# Mutational analysis of a nanobody designed against a sigma-70 factor

The target was a bacterial RNA polymerase sigma factor of the sigma-70 family.

Target sequence: MNKGLDKYLEEIGKAKLLTIDEELELVKAVQQKGTDCDEMKQLEKASARFVVSVANQYKDKGLTLMELVDAGMVGLRRAAMKYDLKTDFKFIAYAVWWIRQAIIQAIEEKK

Starting nanobody, numbered sequentially along the chain: QVQLQESGGGLVQPGGSLRLSCAASGTLADIIYMGWYRQAPGKERELVASIVDPLFPSYAESVEGRFTISRDNVKNTLYLQMNSLKPEDTAMYYCRDELSGSWGQGTQVTVSS

All structures were predicted, and every binding outcome was computed from them rather than measured.

## 1. Val52→Ile

The CDR2 mutation Val52→Ile was predicted to be harmless but brought no gain, so the starting design remained the current lead. Like valine, isoleucine lay against target Arg49 and Phe50, suggesting room for an extra methyl group. Nearby, binder Pro54 lost contact with target Asn56, and binder Leu55 with target Leu9.

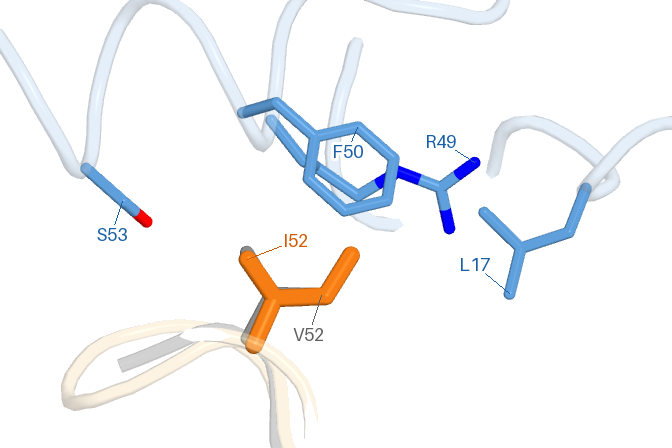
Val52→Ile, with the old side chain in gray, the new one in orange, and target Leu17, Arg49, Phe50 and Ser53 in blue. Throughout, dashed lines are the polar contacts of just the one model drawn; some don't hold up in repeat predictions, and the text doesn't count them.

## 2. Leu99→Ala

Predicted binding was far weaker with Leu99→Ala in CDR3, and the mutation was dropped. Leucine had rested on target Ala93, whereas the mutant could not be placed reliably on the target. Alanine was probably too short to sustain this nonpolar contact.

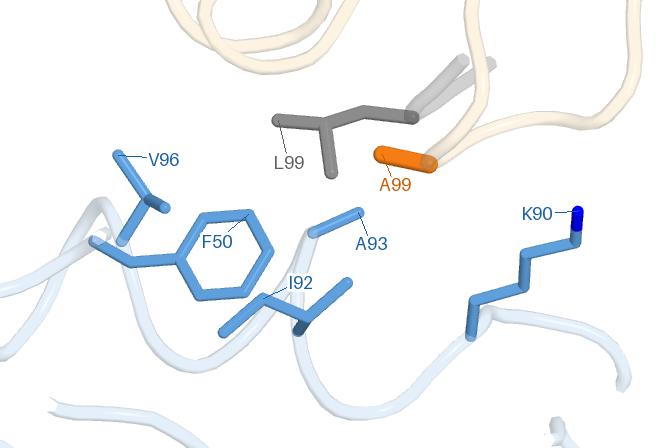
Leu99→Ala beside target Phe50, Lys90, Ile92, Ala93 and Val96.

## 3. Asp30→Trp

Asp30→Trp in CDR1 was predicted to impair binding severely and was discarded. Aspartate had formed a hydrogen bond with target Gln57 and a salt bridge with target Arg100. No dependable complex emerged for the mutant, plausibly because a bulky, neutral indole could not replace the charge pairing.

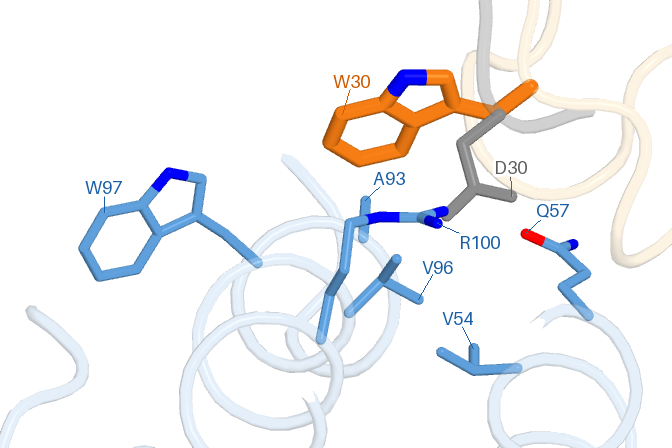
Asp30→Trp with target Gln57, Trp97 and Arg100.

## 4. Asp53→Glu

The Asp53→Glu mutant came out behind in the prediction, leaving the current lead unchanged. Binder Asp53 had made a backbone hydrogen bond with target Ser53, while the mutant's binding mode was uncertain. Glutamate preserved the charge and added only a methylene group, and the contacts did not explain the setback.

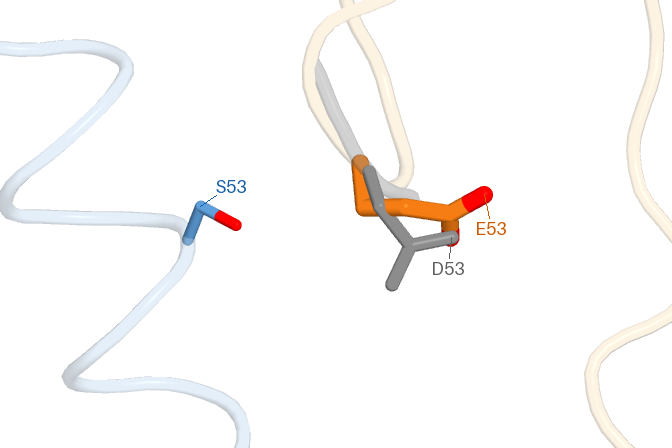
Binder Asp53→Glu next to target Ser53.

## 5. Ile32→Val

With Ile32→Val in CDR1, predicted affinity was much lower, so isoleucine stayed. It had leaned against target Phe50, and the valine mutant had no well-defined position on the target. The result suggested that this hydrophobic contact needed more reach than valine offered.

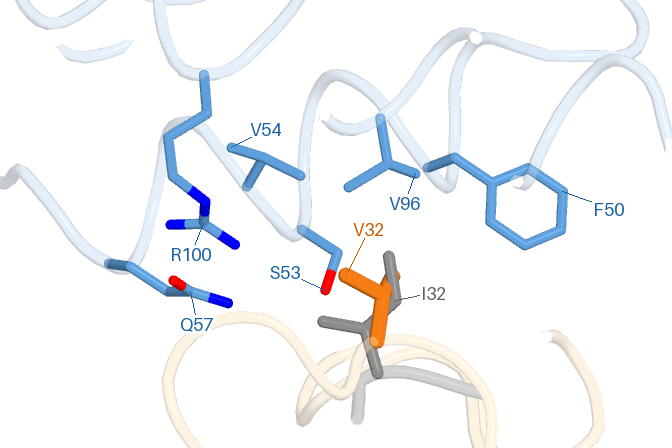
Ile32→Val among target Phe50, Val54 and Val96.

## 6. Tyr33→Thr and Leu99→Gly

Together, Tyr33→Thr and Leu99→Gly were predicted to be very harmful, and neither was kept. Tyrosine had covered target Leu17 and Phe50, and leucine had met target Ala93. The mutant gave no convincing complex. Both mutations removed nonpolar surface, and glycine may also have loosened CDR3, but their effects could not be separated.

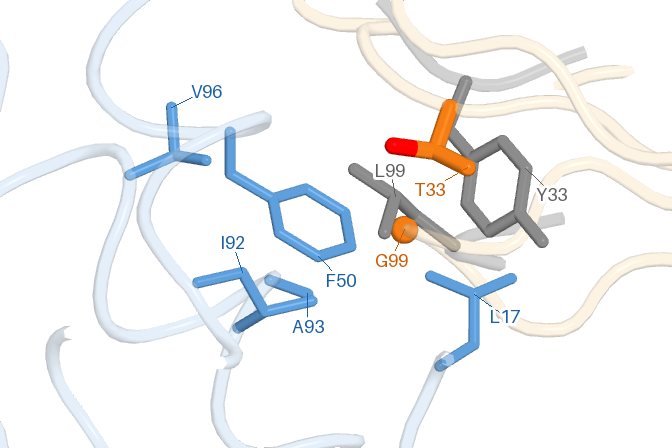
Tyr33→Thr and Leu99→Gly with target Leu17, Phe50, Ile92 and Ala93.

## 7. Phe56→Trp and Leu99→Trp

The mutant carrying Phe56→Trp and Leu99→Trp fell far behind in the prediction and was set aside. Binder Phe56 had nestled among target Leu9, Ile12, Gly13, Arg49 and Val52, while binder Leu99 had touched target Ala93. Tryptophan may have overfilled either site, although the modelled complex was too uncertain to locate a clash.

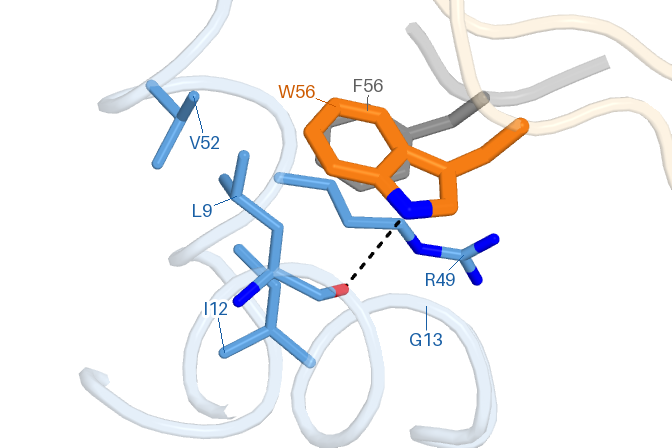
Phe56→Trp amid target Leu9, Ile12, Gly13, Arg49 and Val52.

## 8. Val52→Tyr

Val52→Tyr sharply lowered predicted affinity and was rejected. The binder's valine had fitted against target Arg49 and Phe50, but with tyrosine no reliable arrangement was found. Since isoleucine had been tolerated, the site appeared to suit a compact aliphatic group better than a large aromatic ring.

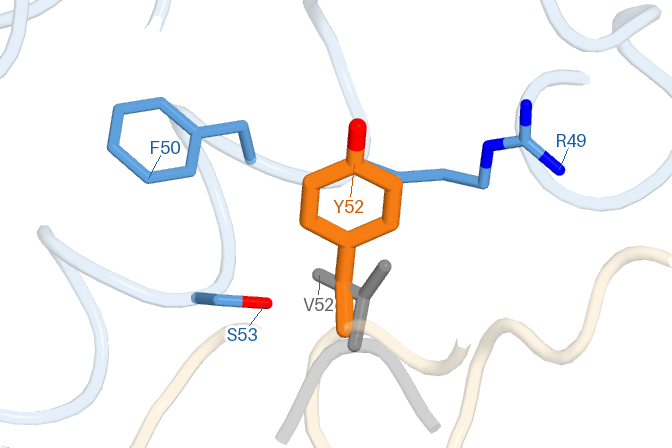
Binder Val52→Tyr beside target Arg49, Phe50 and Ser53.

## 9. Asp53→Tyr

Asp53→Tyr was predicted to improve binding, and this mutant became the current lead. Both residues made a backbone hydrogen bond with target Ser53, so the contacts offered no explanation. A preference for a neutral aromatic group over an acidic one would fit both this result and the earlier one with glutamate.

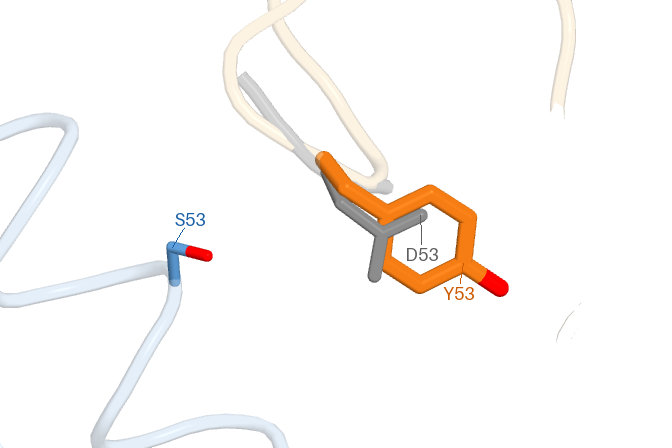
Binder Asp53→Tyr alongside target Ser53.

## 10. Tyr33→Leu and Leu55→Tyr

Combining Tyr33→Leu with Leu55→Tyr made predicted binding much weaker, and the current lead was retained. Binder Tyr33 had contacted target Leu17 and Phe50, and binder Leu55 had reached target Leu9. How the mutant sat on the target was unresolved. Exchanging flat and branched side chains may have spoiled the fit at either position.

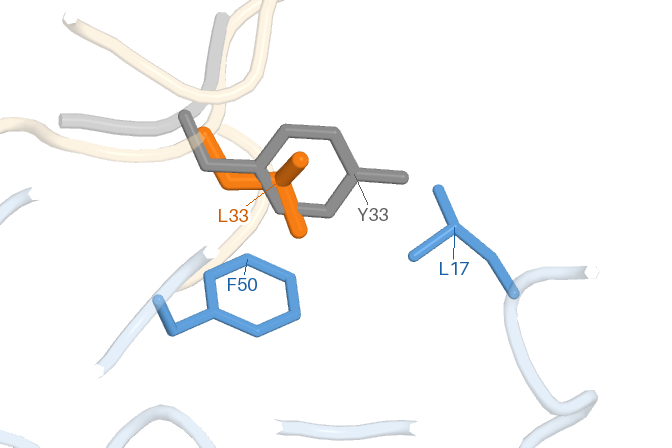
Tyr33→Leu, overlaid on the earlier design's pose, with target Leu17 and Phe50.

## 11. Leu55→Asp and Phe56→Met

The CDR2 pair Leu55→Asp and Phe56→Met was predicted to impair binding greatly and was not carried forward. Both original residues had touched target Leu9, with the phenylalanine also engaging target Ile12, Gly13, Arg49 and Val52. The mutant lacked a trustworthy binding mode. A charge beside this largely nonpolar patch, loss of the ring, or both could have been responsible.

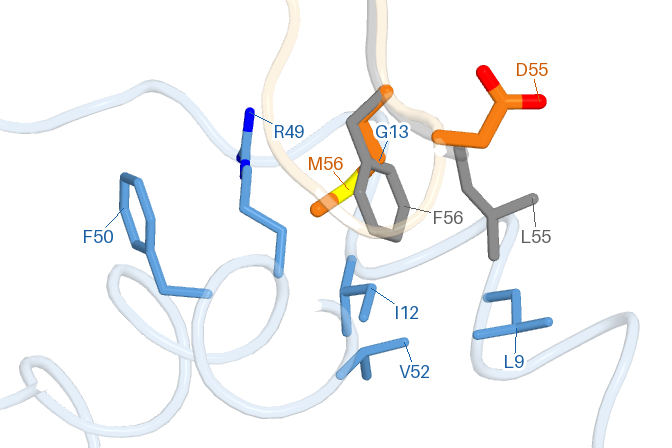
Leu55→Asp and Phe56→Met, superposed on the earlier design's pose, with target Leu9, Ile12, Gly13, Arg49 and Val52.

## 12. Tyr53→Phe and Leu99→Val

Predicted affinity was lower with Tyr53→Phe and Leu99→Val, so neither was adopted. Phenylalanine kept the backbone hydrogen bond with target Ser53, and valine still met target Ala93. These unchanged contacts did not reveal whether the missing hydroxyl or the shorter aliphatic chain mattered.

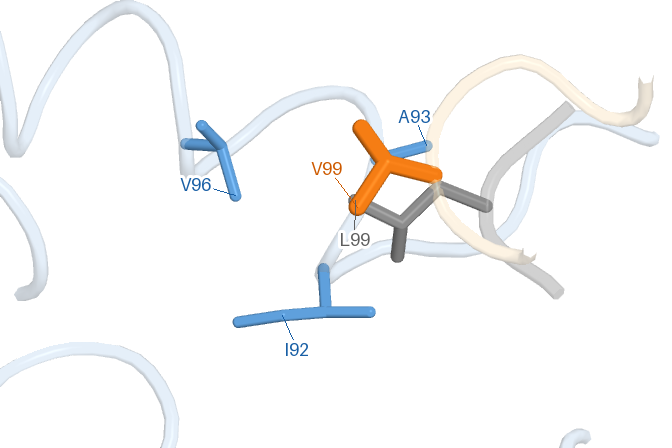
Leu99→Val near target Ile92, Ala93 and Val96.

## 13. Ala29→His, Val52→Ile, Pro54→Asp and Ser100→Ala

A mutant combining Ala29→His, Val52→Ile, Pro54→Asp and Ser100→Ala came out ahead in the prediction, and all four mutations entered the current lead. Binder Ile52 retained target Arg49 and Phe50 and added both packing and a backbone hydrogen bond with target Ser53. At binder position 54, proline's contact with target Asn56 gave way to a hydrogen bond between aspartate and target Gln57. Binder positions 29 and 100 had no persistent contact before or after.

Meanwhile, binder Tyr53 lost its backbone hydrogen bond but settled against target Ser53, Val54 and Gln57, and binder Leu55 left target Leu9. CDR2 thus seemed to have reseated on the target helix. No single mutation could be credited, and Val52→Ile alone had made little difference to the starting design.

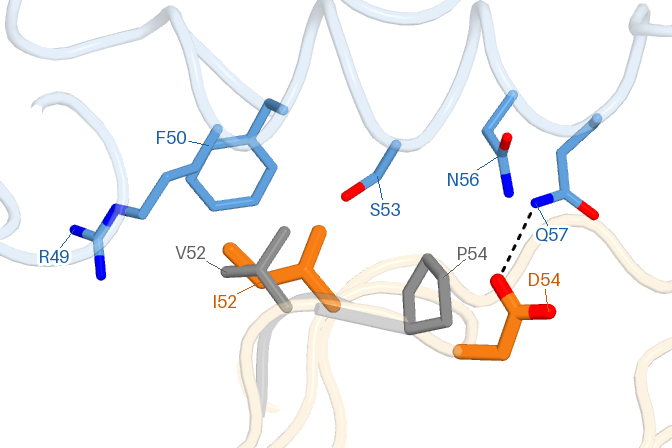
Val52→Ile and Pro54→Asp with target Arg49, Phe50, Ser53, Asn56 and Gln57.

## 14. Tyr33→Gln and Leu99→Ile

Tyr33→Gln with Leu99→Ile gave stronger predicted binding, and both were carried forward. Glutamine kept tyrosine's contact with target Phe50 but not with Leu17. Isoleucine only grazed target Lys90, Ile92 and Ala93, against which leucine had by then been resting. Binder Glu98 gained a backbone hydrogen bond with target Lys90, while binder Ile52 stopped packing against target Ser53 and binder Asn73 lost a hydrogen bond with target Gln57. These changes, mostly losses, did not readily explain the improvement.

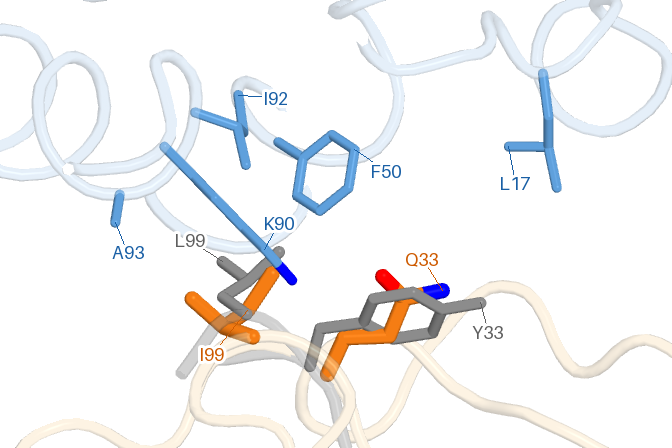
Tyr33→Gln and Leu99→Ile with target Leu17, Phe50, Lys90, Ile92 and Ala93.

## 15. Asp54→Ser, Leu55→Thr, Phe56→Leu and Ile99→Tyr

The combination of Asp54→Ser, Leu55→Thr, Phe56→Leu and Ile99→Tyr was predicted to be highly harmful and was dropped. In the current lead, binder Leu55 lay against target Asn56, which binder Asp54 only brushed. Binder Phe56 occupied its patch around target Leu9, Ile12 and Val52, and binder Ile99 skimmed target Lys90, Ile92 and Ala93. The mutant could not be positioned with any certainty. Loss of the Phe56 ring was a plausible cause, though not an isolated one.

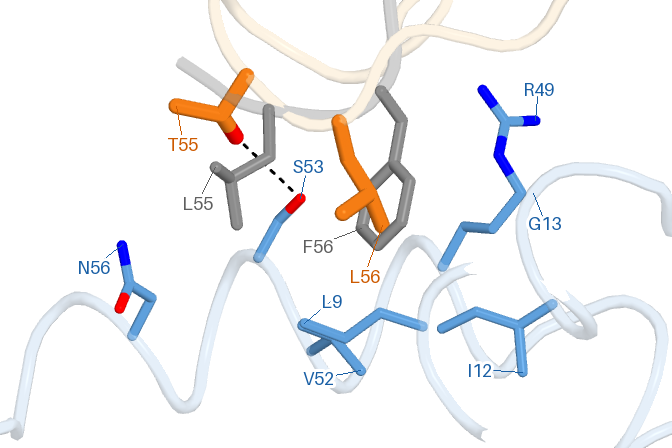
Leu55→Thr and Phe56→Leu with target Leu9, Ile12, Arg49, Val52 and Asn56.

## 16. Gln33→Thr

Predicted affinity dropped steeply with Gln33→Thr, so glutamine was retained. Glutamine had lain against target Phe50, whereas threonine hardly reached it. A short, β-branched side chain was probably unable to span the distance that both tyrosine and glutamine had covered.

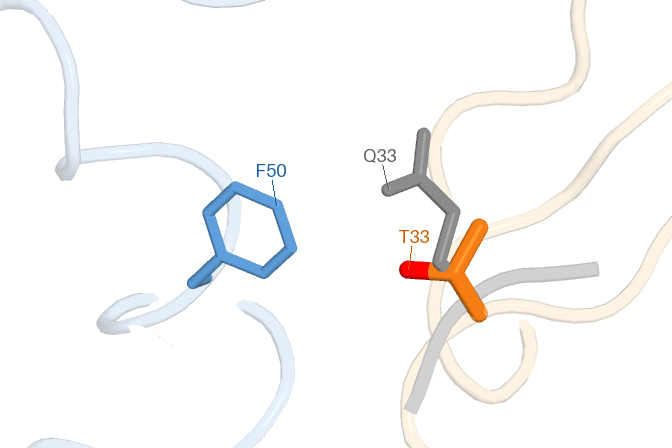
Gln33→Thr beside target Phe50.

## 17. Ile52→Thr and Tyr53→Gly

Ile52→Thr and Tyr53→Gly put the mutant far behind in the prediction, and the current lead stood. Threonine still met target Arg49 and Phe50 and added a backbone hydrogen bond with target Ser53. Glycine made only a glancing contact with that serine, whereas tyrosine had covered target Ser53, Val54 and Gln57 and hydrogen-bonded to target Arg100. Elsewhere, binder Ile32 exchanged target Val96 for Val54, and binder Ile99 gained target Ala93. The missing tyrosine seemed the likelier cause, but a cost from the more polar threonine could not be excluded.

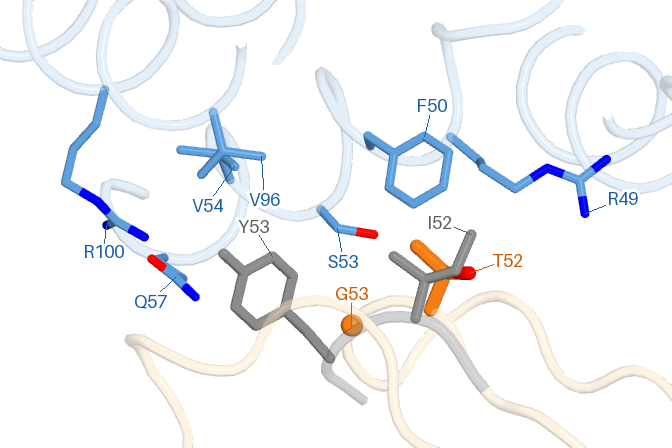
Ile52→Thr and Tyr53→Gly with target Arg49, Phe50, Ser53, Val54, Gln57 and Arg100.

## 18. Ile52→Val and Ile99→Leu

The reversions Ile52→Val and Ile99→Leu were predicted to weaken binding, and both isoleucines were kept. Valine preserved the contacts with target Arg49 and Phe50, and leucine engaged target Lys90, Ile92 and Ala93 more fully than isoleucine had. The contacts therefore did not account for the decline.

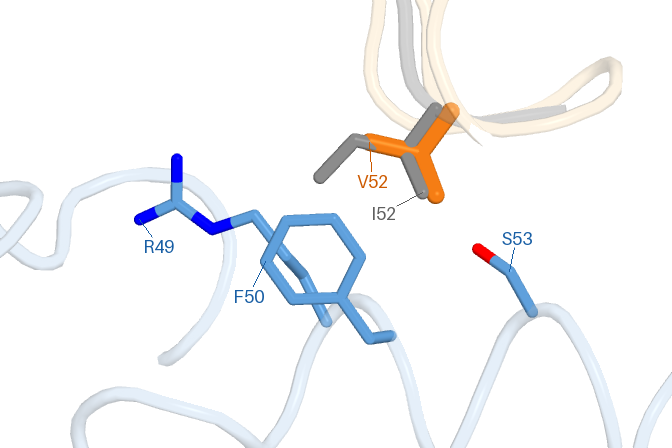
Binder Ile52→Val near target Arg49, Phe50 and Ser53.

## 19. Ile32→Met and Gln33→Met

Ile32→Met and Gln33→Met were jointly predicted to be helpful and joined the current lead. Binder Met32 kept target Phe50 and Val96 and contacted target Ile92 in place of Ala93. Binder Met33 kept target Phe50 and added target Leu17. Binder Ile99 now also pressed against target Leu17, Phe50 and Ile92. Hydrogen bonds were lost between binder Tyr53 and target Arg100 and between binder Glu98 and target Lys90. The long, flexible methionines may have allowed a closer hydrophobic fit around target Phe50 that outweighed those losses.

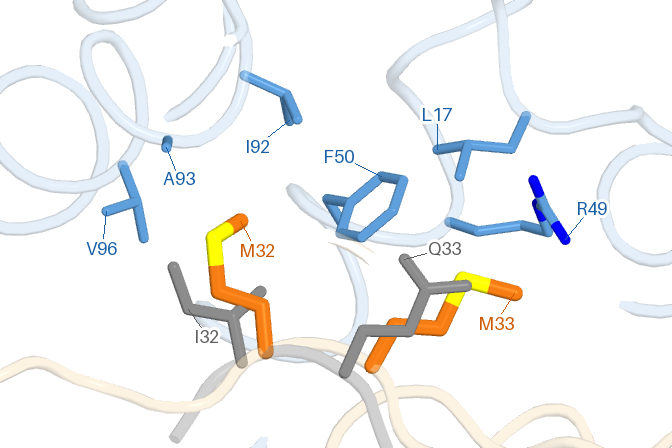
Ile32→Met and Gln33→Met with target Leu17, Phe50, Ile92, Ala93 and Val96.

## Final design and target preferences

Mutant 19 was the best design overall, with a confidently modelled interface and far stronger predicted binding than the starting nanobody. Its net mutations were Ala29→His, Ile32→Met, Tyr33→Met, Val52→Ile, Asp53→Tyr, Pro54→Asp, Leu99→Ile and Ser100→Ala.

Final sequence: QVQLQESGGGLVQPGGSLRLSCAASGTLHDIMMMGWYRQAPGKERELVASIIYDLFPSYAESVEGRFTISRDNVKNTLYLQMNSLKPEDTAMYYCRDEIAGSWGQGTQVTVSS

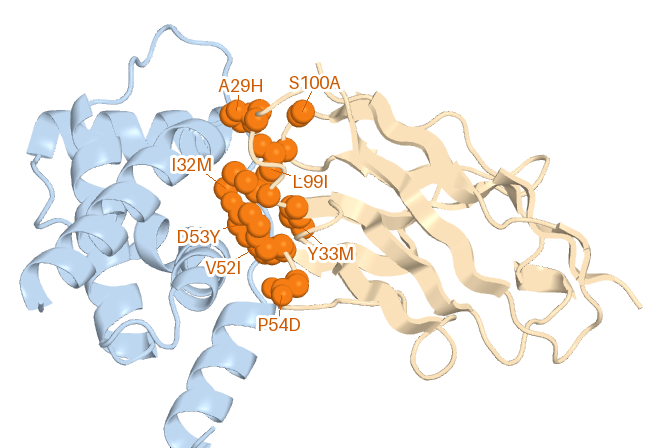
The whole final complex, with the target in pale blue, the binder in pale orange and side chains that differ from the start as orange spheres.

The predictions favored a mainly hydrophobic interface centred on target Phe50 and extending to target Leu17, Ile92 and Val96. This surface was best served by long, flexible side chains at binder positions 32 and 33, here methionines, together with isoleucine at position 99. In CDR2, they favored a compact aliphatic residue at binder position 52, against target Arg49 and Phe50, and tyrosine at position 53, against target Ser53 and Val54.

Three original binder residues completed the interface. Asp30 supplied a negative charge for target Arg100, Leu55 lay on target Ser53 and Asn56, and Phe56 filled the patch formed by target Leu9, Ile12, Gly13, Arg49 and Val52. Every mutant that replaced Leu55 or Phe56 had much lower predicted affinity, although neither residue was changed alone.

Among single binder mutations, the predictions disfavored shortening to valine at position 32, threonine at 33 or alanine at 99, as well as tryptophan at 30, tyrosine at 52 and glutamate at 53. Glycine at 53 or 99 and large aromatic residues at 99 also fared poorly, but only appeared in combinations. Overall, the predictions favored keeping the salt bridge and giving the nonpolar side chains enough length to reach the target without excess bulk.